Engineer: The target is a glycoside hydrolase from Flavobacterium.

Target sequence: MNHIAEFQKKNGLKDDGIVGKDTIKKMRYVFDIPDDAQMAHFLANIHHETGGFKVDTEKLNYSAAGLVATWPGRYKDKRSGKPNALAVTLASRPEKIANNVYADRMGNGNEASGDGWKYRGRGSLQLTGKNNYKLFSDFMNDPEIVTNPDRVATRYFWESALFYFTRNKLWSKMKGATPADVKVIRKAVNGGYIGLKDVQEKFTYYYNIII

Starting binder: MEVTLEELYRRPVRPDVDDDEDARYRLVDASGGRLYFARVYDDGSEDPEPSFYARDLEELRAVLR

In silico complex, binder last:
């Protein structure tokens, strides 16, 4: 889904998928982001994390080799270096993979609960796990986030980023518009500087549209 | 560069993502479609929390080049 075009359509704008002045002005109003730098930080980091506002849901469709590559401690046969029996059984079954790999984590129940698939990564910053879905449900005052979690990837794609930035106290760290200011936010989101160059390029692009 | 996830999981690497030039990191988890790395120390111990993530393997390969 192109979440820019979806936002534009929902808000009575031309749904061309292009982030221009009118789209950003509407976003600032709807999301209550009055600060120029904050709006640019918001867009730049989400752009990077979602591959241009498109990726909204974790896929989990791994081959047996992909499972070994991603979780070798769980799926690699230590003797052969090849996929173990579990990996072969789960290969290309994303729901089964999710329920196995995310069982008993992040507030999820066991593998049989189905919680791993139900509460898989969704939204602009990949909200994952039952406990985090509950917290987002409280933030939005919408209990259907827990019972119908696809809302995070659809209706609340943008609000999941608002939740992330608010919960992690990132708004107050968005002090300005310099490359050093972008670096501070990238560290807070990523923990390091993976993707920093791309985020700096996106920040400059959006900030120049805004000012 | 052709770094496999198996290499990252078994032994530390040094992506250029920290102020400490000698810091090394190991892949310790993958969730929400992201690859999480924790700092490792000379005695083989790991930080209890990840230090950073790569969005996917392709992003990580680009950084390690």
């Amino acid at each position: 889904m192109n979440h820019i075009a979806e936002f534009q359509k929902k808000n009575g704008l031309k749904d061309d998928g292009i982030v221009g002045k009118d789209t950003i002005k509407k976003m600032r109003y709807v999301f209550d982001i009055p600060d120029d730098a904050q709006m640019a930080h918001f867009l730049a980091n989400i752009h990077h994390e979602t591959g241009g506002f498109k990726v909204d849901t974790e896929k989990l469709n791994y081959s047996a080799a992909g499972l070994v590559a991603t979780w070798p401690g769980r799926y690699k046969d230590k003797r052969s270096g090849k996929p173990n029996a579990l990996a072969v059984t789960l290969a290309s079954r994303p729901e089964k993979i999710a329920n196995n790999v995310y069982a008993d984590r992040m507030g999820n129940g066991n593998e049989a609960s189905g919680d791993g698939w139900k509460y898989r990564g969704r939204g602009s910053l990949q909200l994952t796990g039952k406990n985090n879905y509950k917290l987002f449900s409280d933030f939005m005052n919408d209990p259907e986030i827990v019972t119908n979690p696809d809302r995070v990837a659809t209706r609340y794609f943008w609000e999941s980023a608002l939740f992330y930035f608010t919960r992690n106290k990132l708004w107050s760290k968005m002090k300005g518009a310099t490359p050093a200011d972008v670096k501070v936010i990238r560290k807070a989101v990523n923990g390091g500087y993976i993707g920093l160059k791309d985020v700096q390029e996106k920040f400059t692009y959006y900030y120049n549209i805004i000012i | 560069m052709e770094v496999t996830l198996e290499e990252l999981y078994r032994r530390p690497v040094r992506p250029d993502v920290d102020d400490d030039e000698d810091a090394r990191y190991r892949l310790v988890d993958a969730s929400g479609g992201r690859l999480y790395f924790a700092r490792v120390y000379d005695d083989g111990s790991e930080d209890p929390e990840p230090s950073f993530y790569a969005r996917d393997l392709e992003e990580l390969r680009a950084v390690l080049r």

All structures and effects on binding are computed rather than measured. What does Ser31→Ile do in the binder?

Analyst: It ranks better and becomes the working design. On the first strand, serine rests against target Tyr102, whereas isoleucine meets target Thr128. A beta-branched side chain plausibly suits the strand and fills more space.

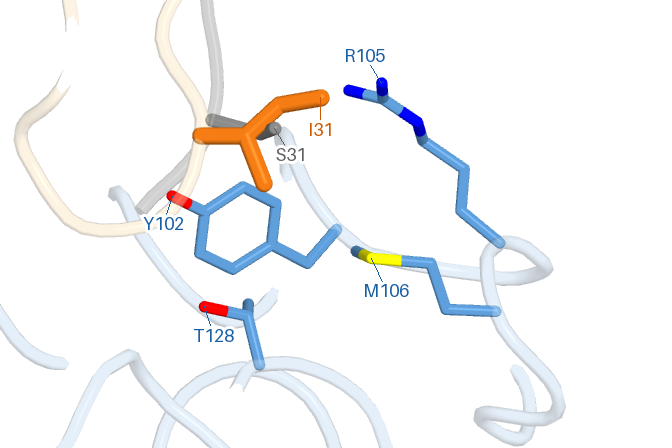
Ser31→Ile, with the old side chain gray, the new one orange, and target Tyr102, Arg105, Met106 and Thr128 blue. The close-ups each come from a single predicted structure, whose polar contacts are dashed; the text counts only contacts that most of the models share.

Engineer: What about Leu27→Val/Tyr53→His/Glu59→Leu?

Analyst: That candidate ranks far worse. On the third strand, histidine keeps tyrosine's backbone bonds to target Asn190 but loses its hydrogen bond to target Glu49. On the second helix, leucine gives up glutamate's contacts with target His48 and Ile194. Valine still touches target Thr70, but the binder shifts and its Arg34 loses a salt bridge to target Glu49. The missing polar contacts probably contribute.

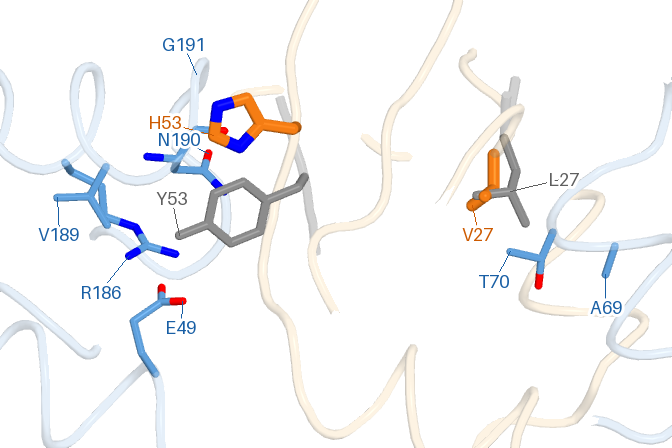
Tyr53→His and Leu27→Val with target Glu49, Thr70 and Asn190.

Engineer: How does Glu2→Gln/Gly32→Pro/Arg34→Gln fare?

Analyst: Far worse, with no reliable placement on the target. Binder Glu2 is peripheral, but the backbone of binder Gly32 normally bonds to target Glu58 and Tyr102. Proline could distort that turn, and glutamine lacks arginine's charge for pairing with target Glu49. Their effects cannot be separated here.

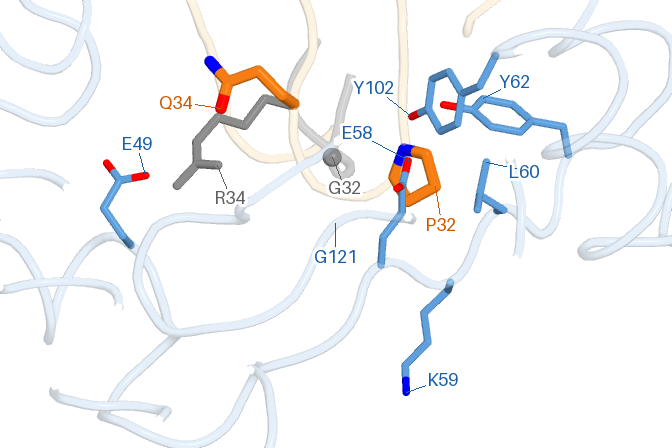
Arg34→Gln and Gly32→Pro, overlaid on the earlier pose, with target Glu49, Glu58 and Tyr102.

Engineer: And Ile31→Thr?

Analyst: It ranks about the same, so isoleucine stays. Threonine leans on target Tyr102 instead of Thr128. Both side chains are beta-branched, which suggests that shape matters more here than a particular partner.

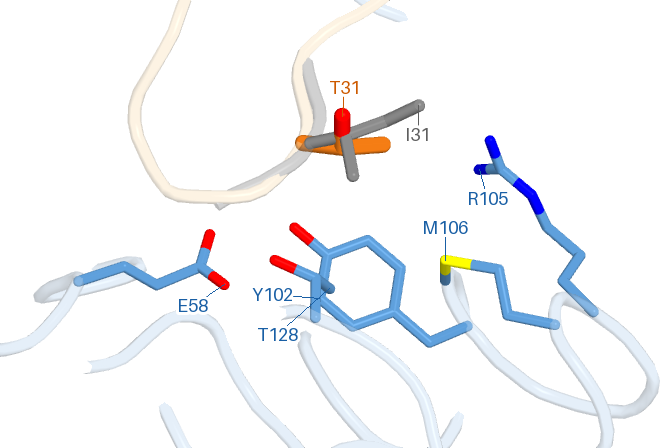
Ile31→Thr with target Tyr102, Met106 and Thr128.

Engineer: What happens with Gly33→Lys?

Analyst: The ranking gets worse. Glycine's backbone hydrogen bond to target Glu58 disappears, and lysine only grazes target Glu58 and Tyr62, forming no salt bridge. The turn between the first two strands may need a backbone shape that glycine adopts more easily.

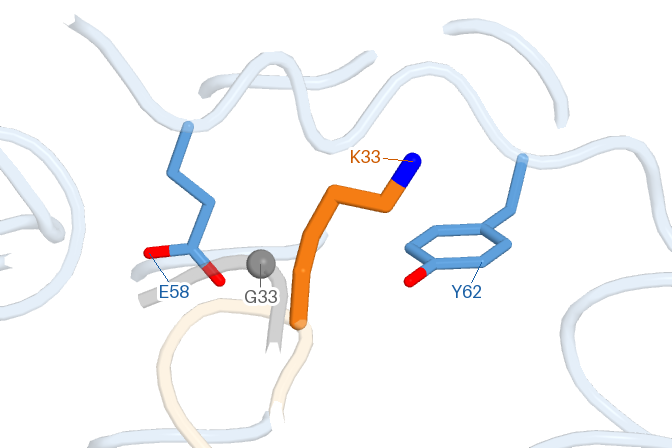
Gly33→Lys with target Glu58 and Tyr62.

Engineer: How about Val3→Tyr/Leu5→Phe/Glu59→Trp?

Analyst: This ranks worse. Binder Val3 and Leu5 both nestle against target Ala69, and their aromatic replacements largely lose that contact. Tryptophan lies against target His48 and Ile194 without glutamate's hydrogen bond to the histidine. Extra bulk seems a poor substitute for the original fit.

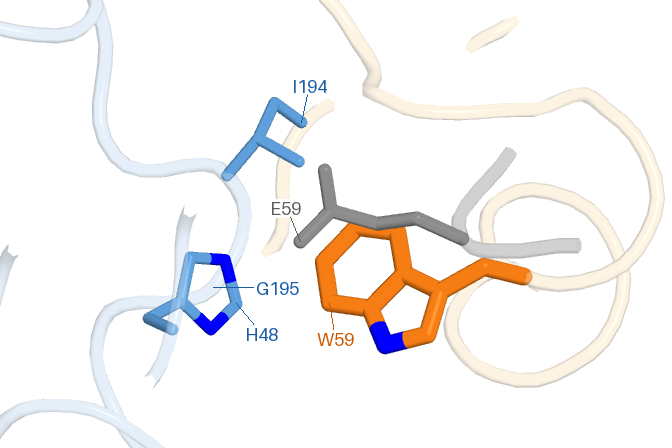
Glu59→Trp with target His48, Ile194 and Gly195.

Engineer: Where does Glu2→His/Gly32→Val/Tyr53→Thr land?

Analyst: It ranks far worse, and its position is too uncertain to read new contacts. Valine may strain the turn that bonds to target Glu58 and Tyr102, while threonine is probably too short to reach target Glu49 as tyrosine does.

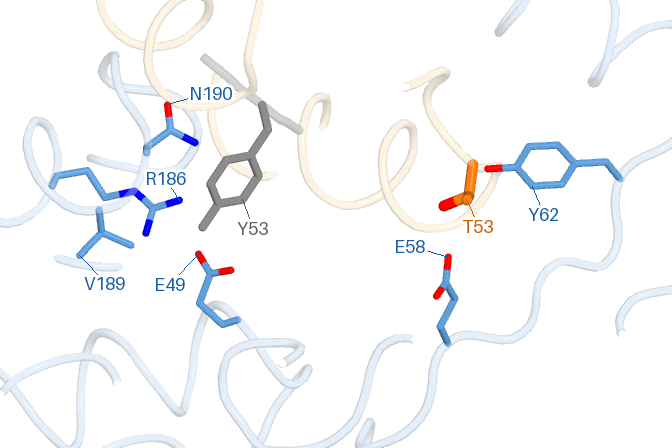
Tyr53→Thr, overlaid on the earlier pose, with target Glu49 and Asn190.

Engineer: What of Pro15→Leu/Val17→Ile/Ala54→Ile?

Analyst: Worse than the working design. In the binder's long loop, position 15 loses its faint touch on target Ile194, and position 17 moves from target Tyr193 to Ile194. Binder Ile54 also settles against that residue, which alanine only brushes. Elsewhere, binder Asp29 loses a hydrogen bond to target Trp71. Crowding around target Ile194 is one possible explanation.

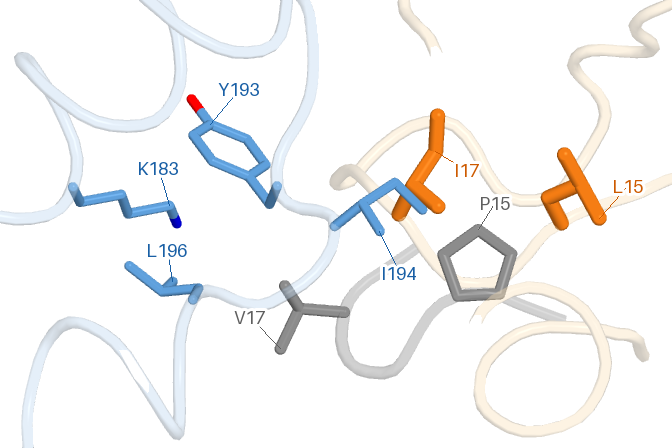
Val17→Ile and Pro15→Leu with target Tyr193 and Ile194.

Engineer: And Ile31→Arg/Arg55→Leu?

Analyst: The pair ranks far worse and yields no dependable pose. Binder Arg55, in the loop after the third strand, normally bonds to the backbone of target His48 and lies against target Glu49. Leucine's side chain cannot make that bond. Arginine at 31 also replaces the isoleucine touching target Thr128 with a positive charge near target Arg105. Either change could hurt.

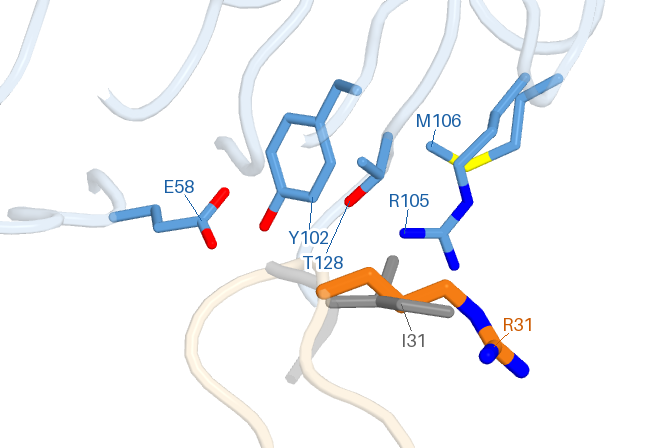
Ile31→Arg with target Arg105, Met106 and Thr128.

Engineer: How does Leu27→Ile/Tyr53→His/Glu59→Leu compare?

Analyst: It ranks worse. Position 27 still touches target Thr70, but histidine and leucine again forfeit the hydrogen bonds to target Glu49 and His48, and the binder shifts. The drop is smaller than with the otherwise identical valine candidate, so isoleucine seems better tolerated at 27, perhaps because binder Arg34 keeps its salt bridge.

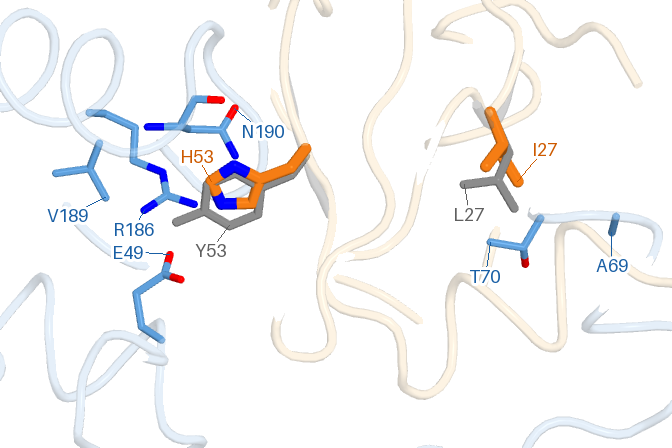
Tyr53→His and Leu27→Ile with target Glu49, Thr70 and Asn190.

Engineer: What comes of Val17→Ala/Ala30→Val?

Analyst: This candidate ranks better, and both substitutions join Ile31 in the working design. Binder Ala17 trades packing against target Tyr193 for a backbone-to-backbone hydrogen bond with it, and touches target Ile194. On the first strand, binder Val30 keeps alanine's contact with target Trp71, adds a backbone bond to it, and reaches target Thr70. A closer loop, a better filled surface or both could account for the gain.

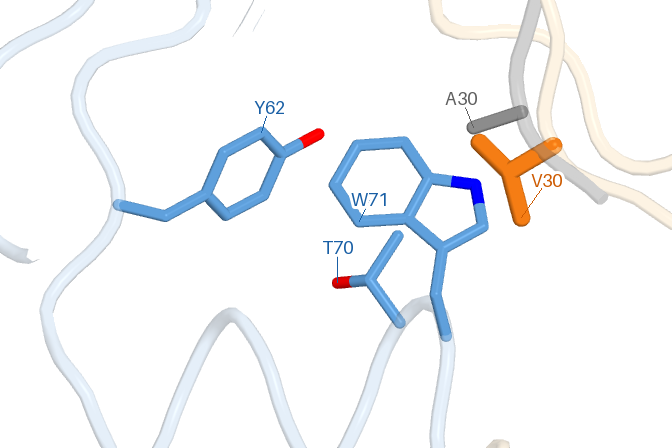
Ala30→Val with target Tyr62, Thr70 and Trp71.

Engineer: What about Asp16→Trp/Asp19→Phe?

Analyst: That ranks worse. In the long loop, tryptophan finds no lasting partner where aspartate skims target Tyr193. Phenylalanine spreads over target Gly192, Tyr193 and Ile194, but sacrifices a salt bridge to target Lys183 and a hydrogen bond to target Tyr193. Binder Ala17 also loses its contacts, suggesting that the rings unsettle the loop.

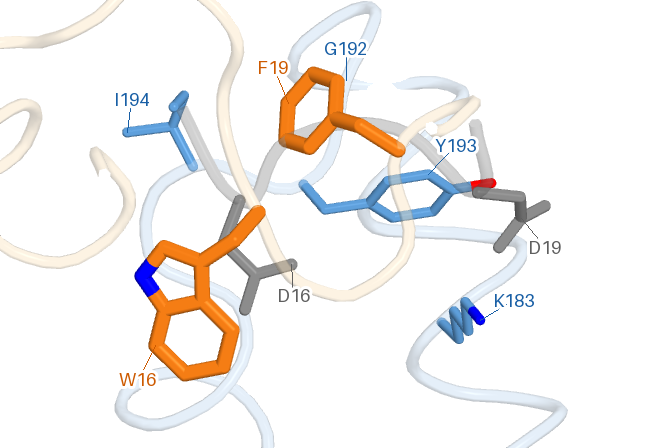
Asp19→Phe and Asp16→Trp with target Lys183, Gly192, Tyr193 and Ile194.

Engineer: And Glu6→Ala/Asp18→Thr/Asp56→Asn?

Analyst: It ranks better, so all three enter the working design. The local contacts don't explain why: alanine loses the first helix's salt bridge to target Lys76, position 18 still only grazes target Tyr193, and position 56 has no steady partner before or after. Binder Arg55 does gain contacts with target His48 and Glu49, so removing negative charge might help indirectly.

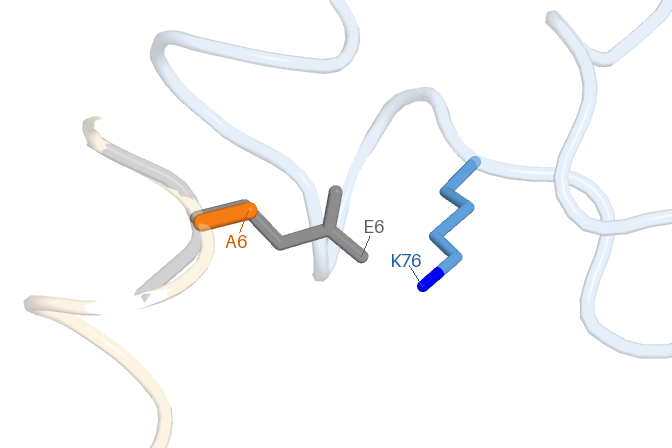
Glu6→Ala with target Lys76.

Engineer: How does Ala17→Val/Ile31→Gly/Glu59→Lys do?

Analyst: Far worse. Valine preserves the backbone bond to target Tyr193, but glycine abandons isoleucine's packing against target Met106 and Thr128. Lysine touches target His48 without glutamate's hydrogen bond. Binder Gly33 and Arg34 also lose their bonds to target Glu58, Glu49 and Leu125, consistent with a loosened turn, though no substitution is isolated.

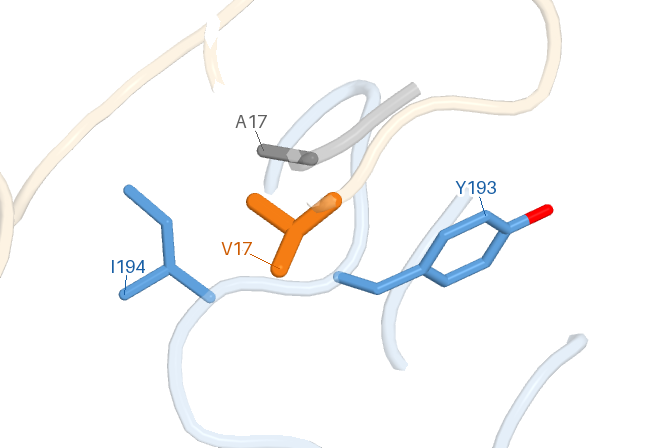
Ala17→Val with target Tyr193 and Ile194.

Engineer: What does Leu5→Glu do?

Analyst: It ranks far worse. Leucine on the first helix sits against target Ala69, while glutamate instead pairs with target Lys76. Binder Tyr9 loses its hold on target Thr70 and Pro72. The leucine apparently helps seat this helix in a way the salt bridge cannot.

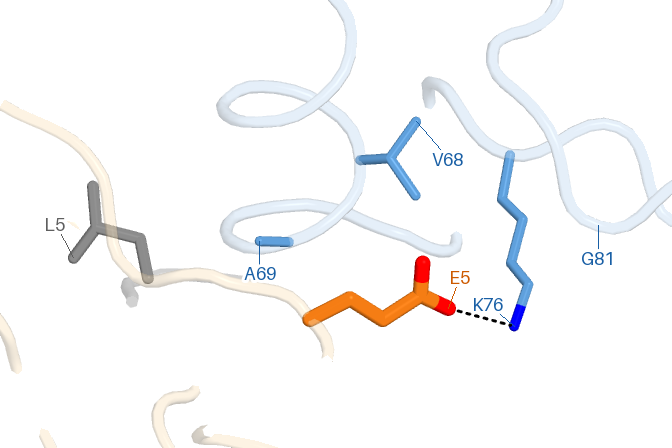
Leu5→Glu, with the old binder overlaid on the new pose, near target Ala69 and Lys76.

Engineer: Which design is best overall?

Analyst: The one carrying Glu6→Ala/Val17→Ala/Asp18→Thr/Ala30→Val/Ser31→Ile/Asp56→Asn. It ranks far better than the start, and its interface is confidently predicted.

Final binder: MEVTLAELYRRPVRPDATDDEDARYRLVDVIGGRLYFARVYDDGSEDPEPSFYARNLEELRAVLR

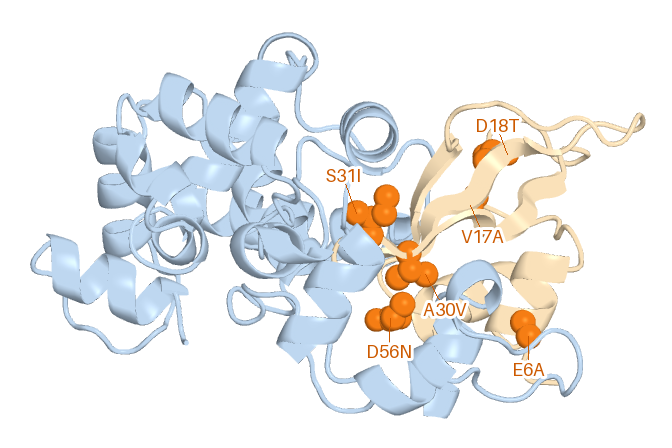
The final complex, with the target pale blue, the binder pale orange, and side chains that differ from the start as orange spheres.

Engineer: What does this target want from a binder?

Analyst: The predictions favor a polar core. Binder Arg34 and Tyr53 engage target Glu49, binder Arg55 and Glu59 bond to target His48, and the backbone of binder Tyr53 pairs with target Asn190. Glycines at binder positions 32 and 33 present their backbone to target Glu58.

Around that core, they favor moderately sized packing residues on the binder: leucine at 5 for target Ala69, valine at 30 for target Thr70 and Trp71, and isoleucine or threonine at 31. A small residue at 17 and aspartate at 19 appear to suit target Tyr193. Binder Tyr9, Asp29 and Phe52 also make contacts, but no candidate varies them.

The predictions disfavor replacing the turn glycines, stripping the bonds to target His48 and Glu49, putting glutamate at 5, or adding bulk to the long loop. The evidence is most direct at binder positions 5, 31 and 33, since the other substitutions come in groups.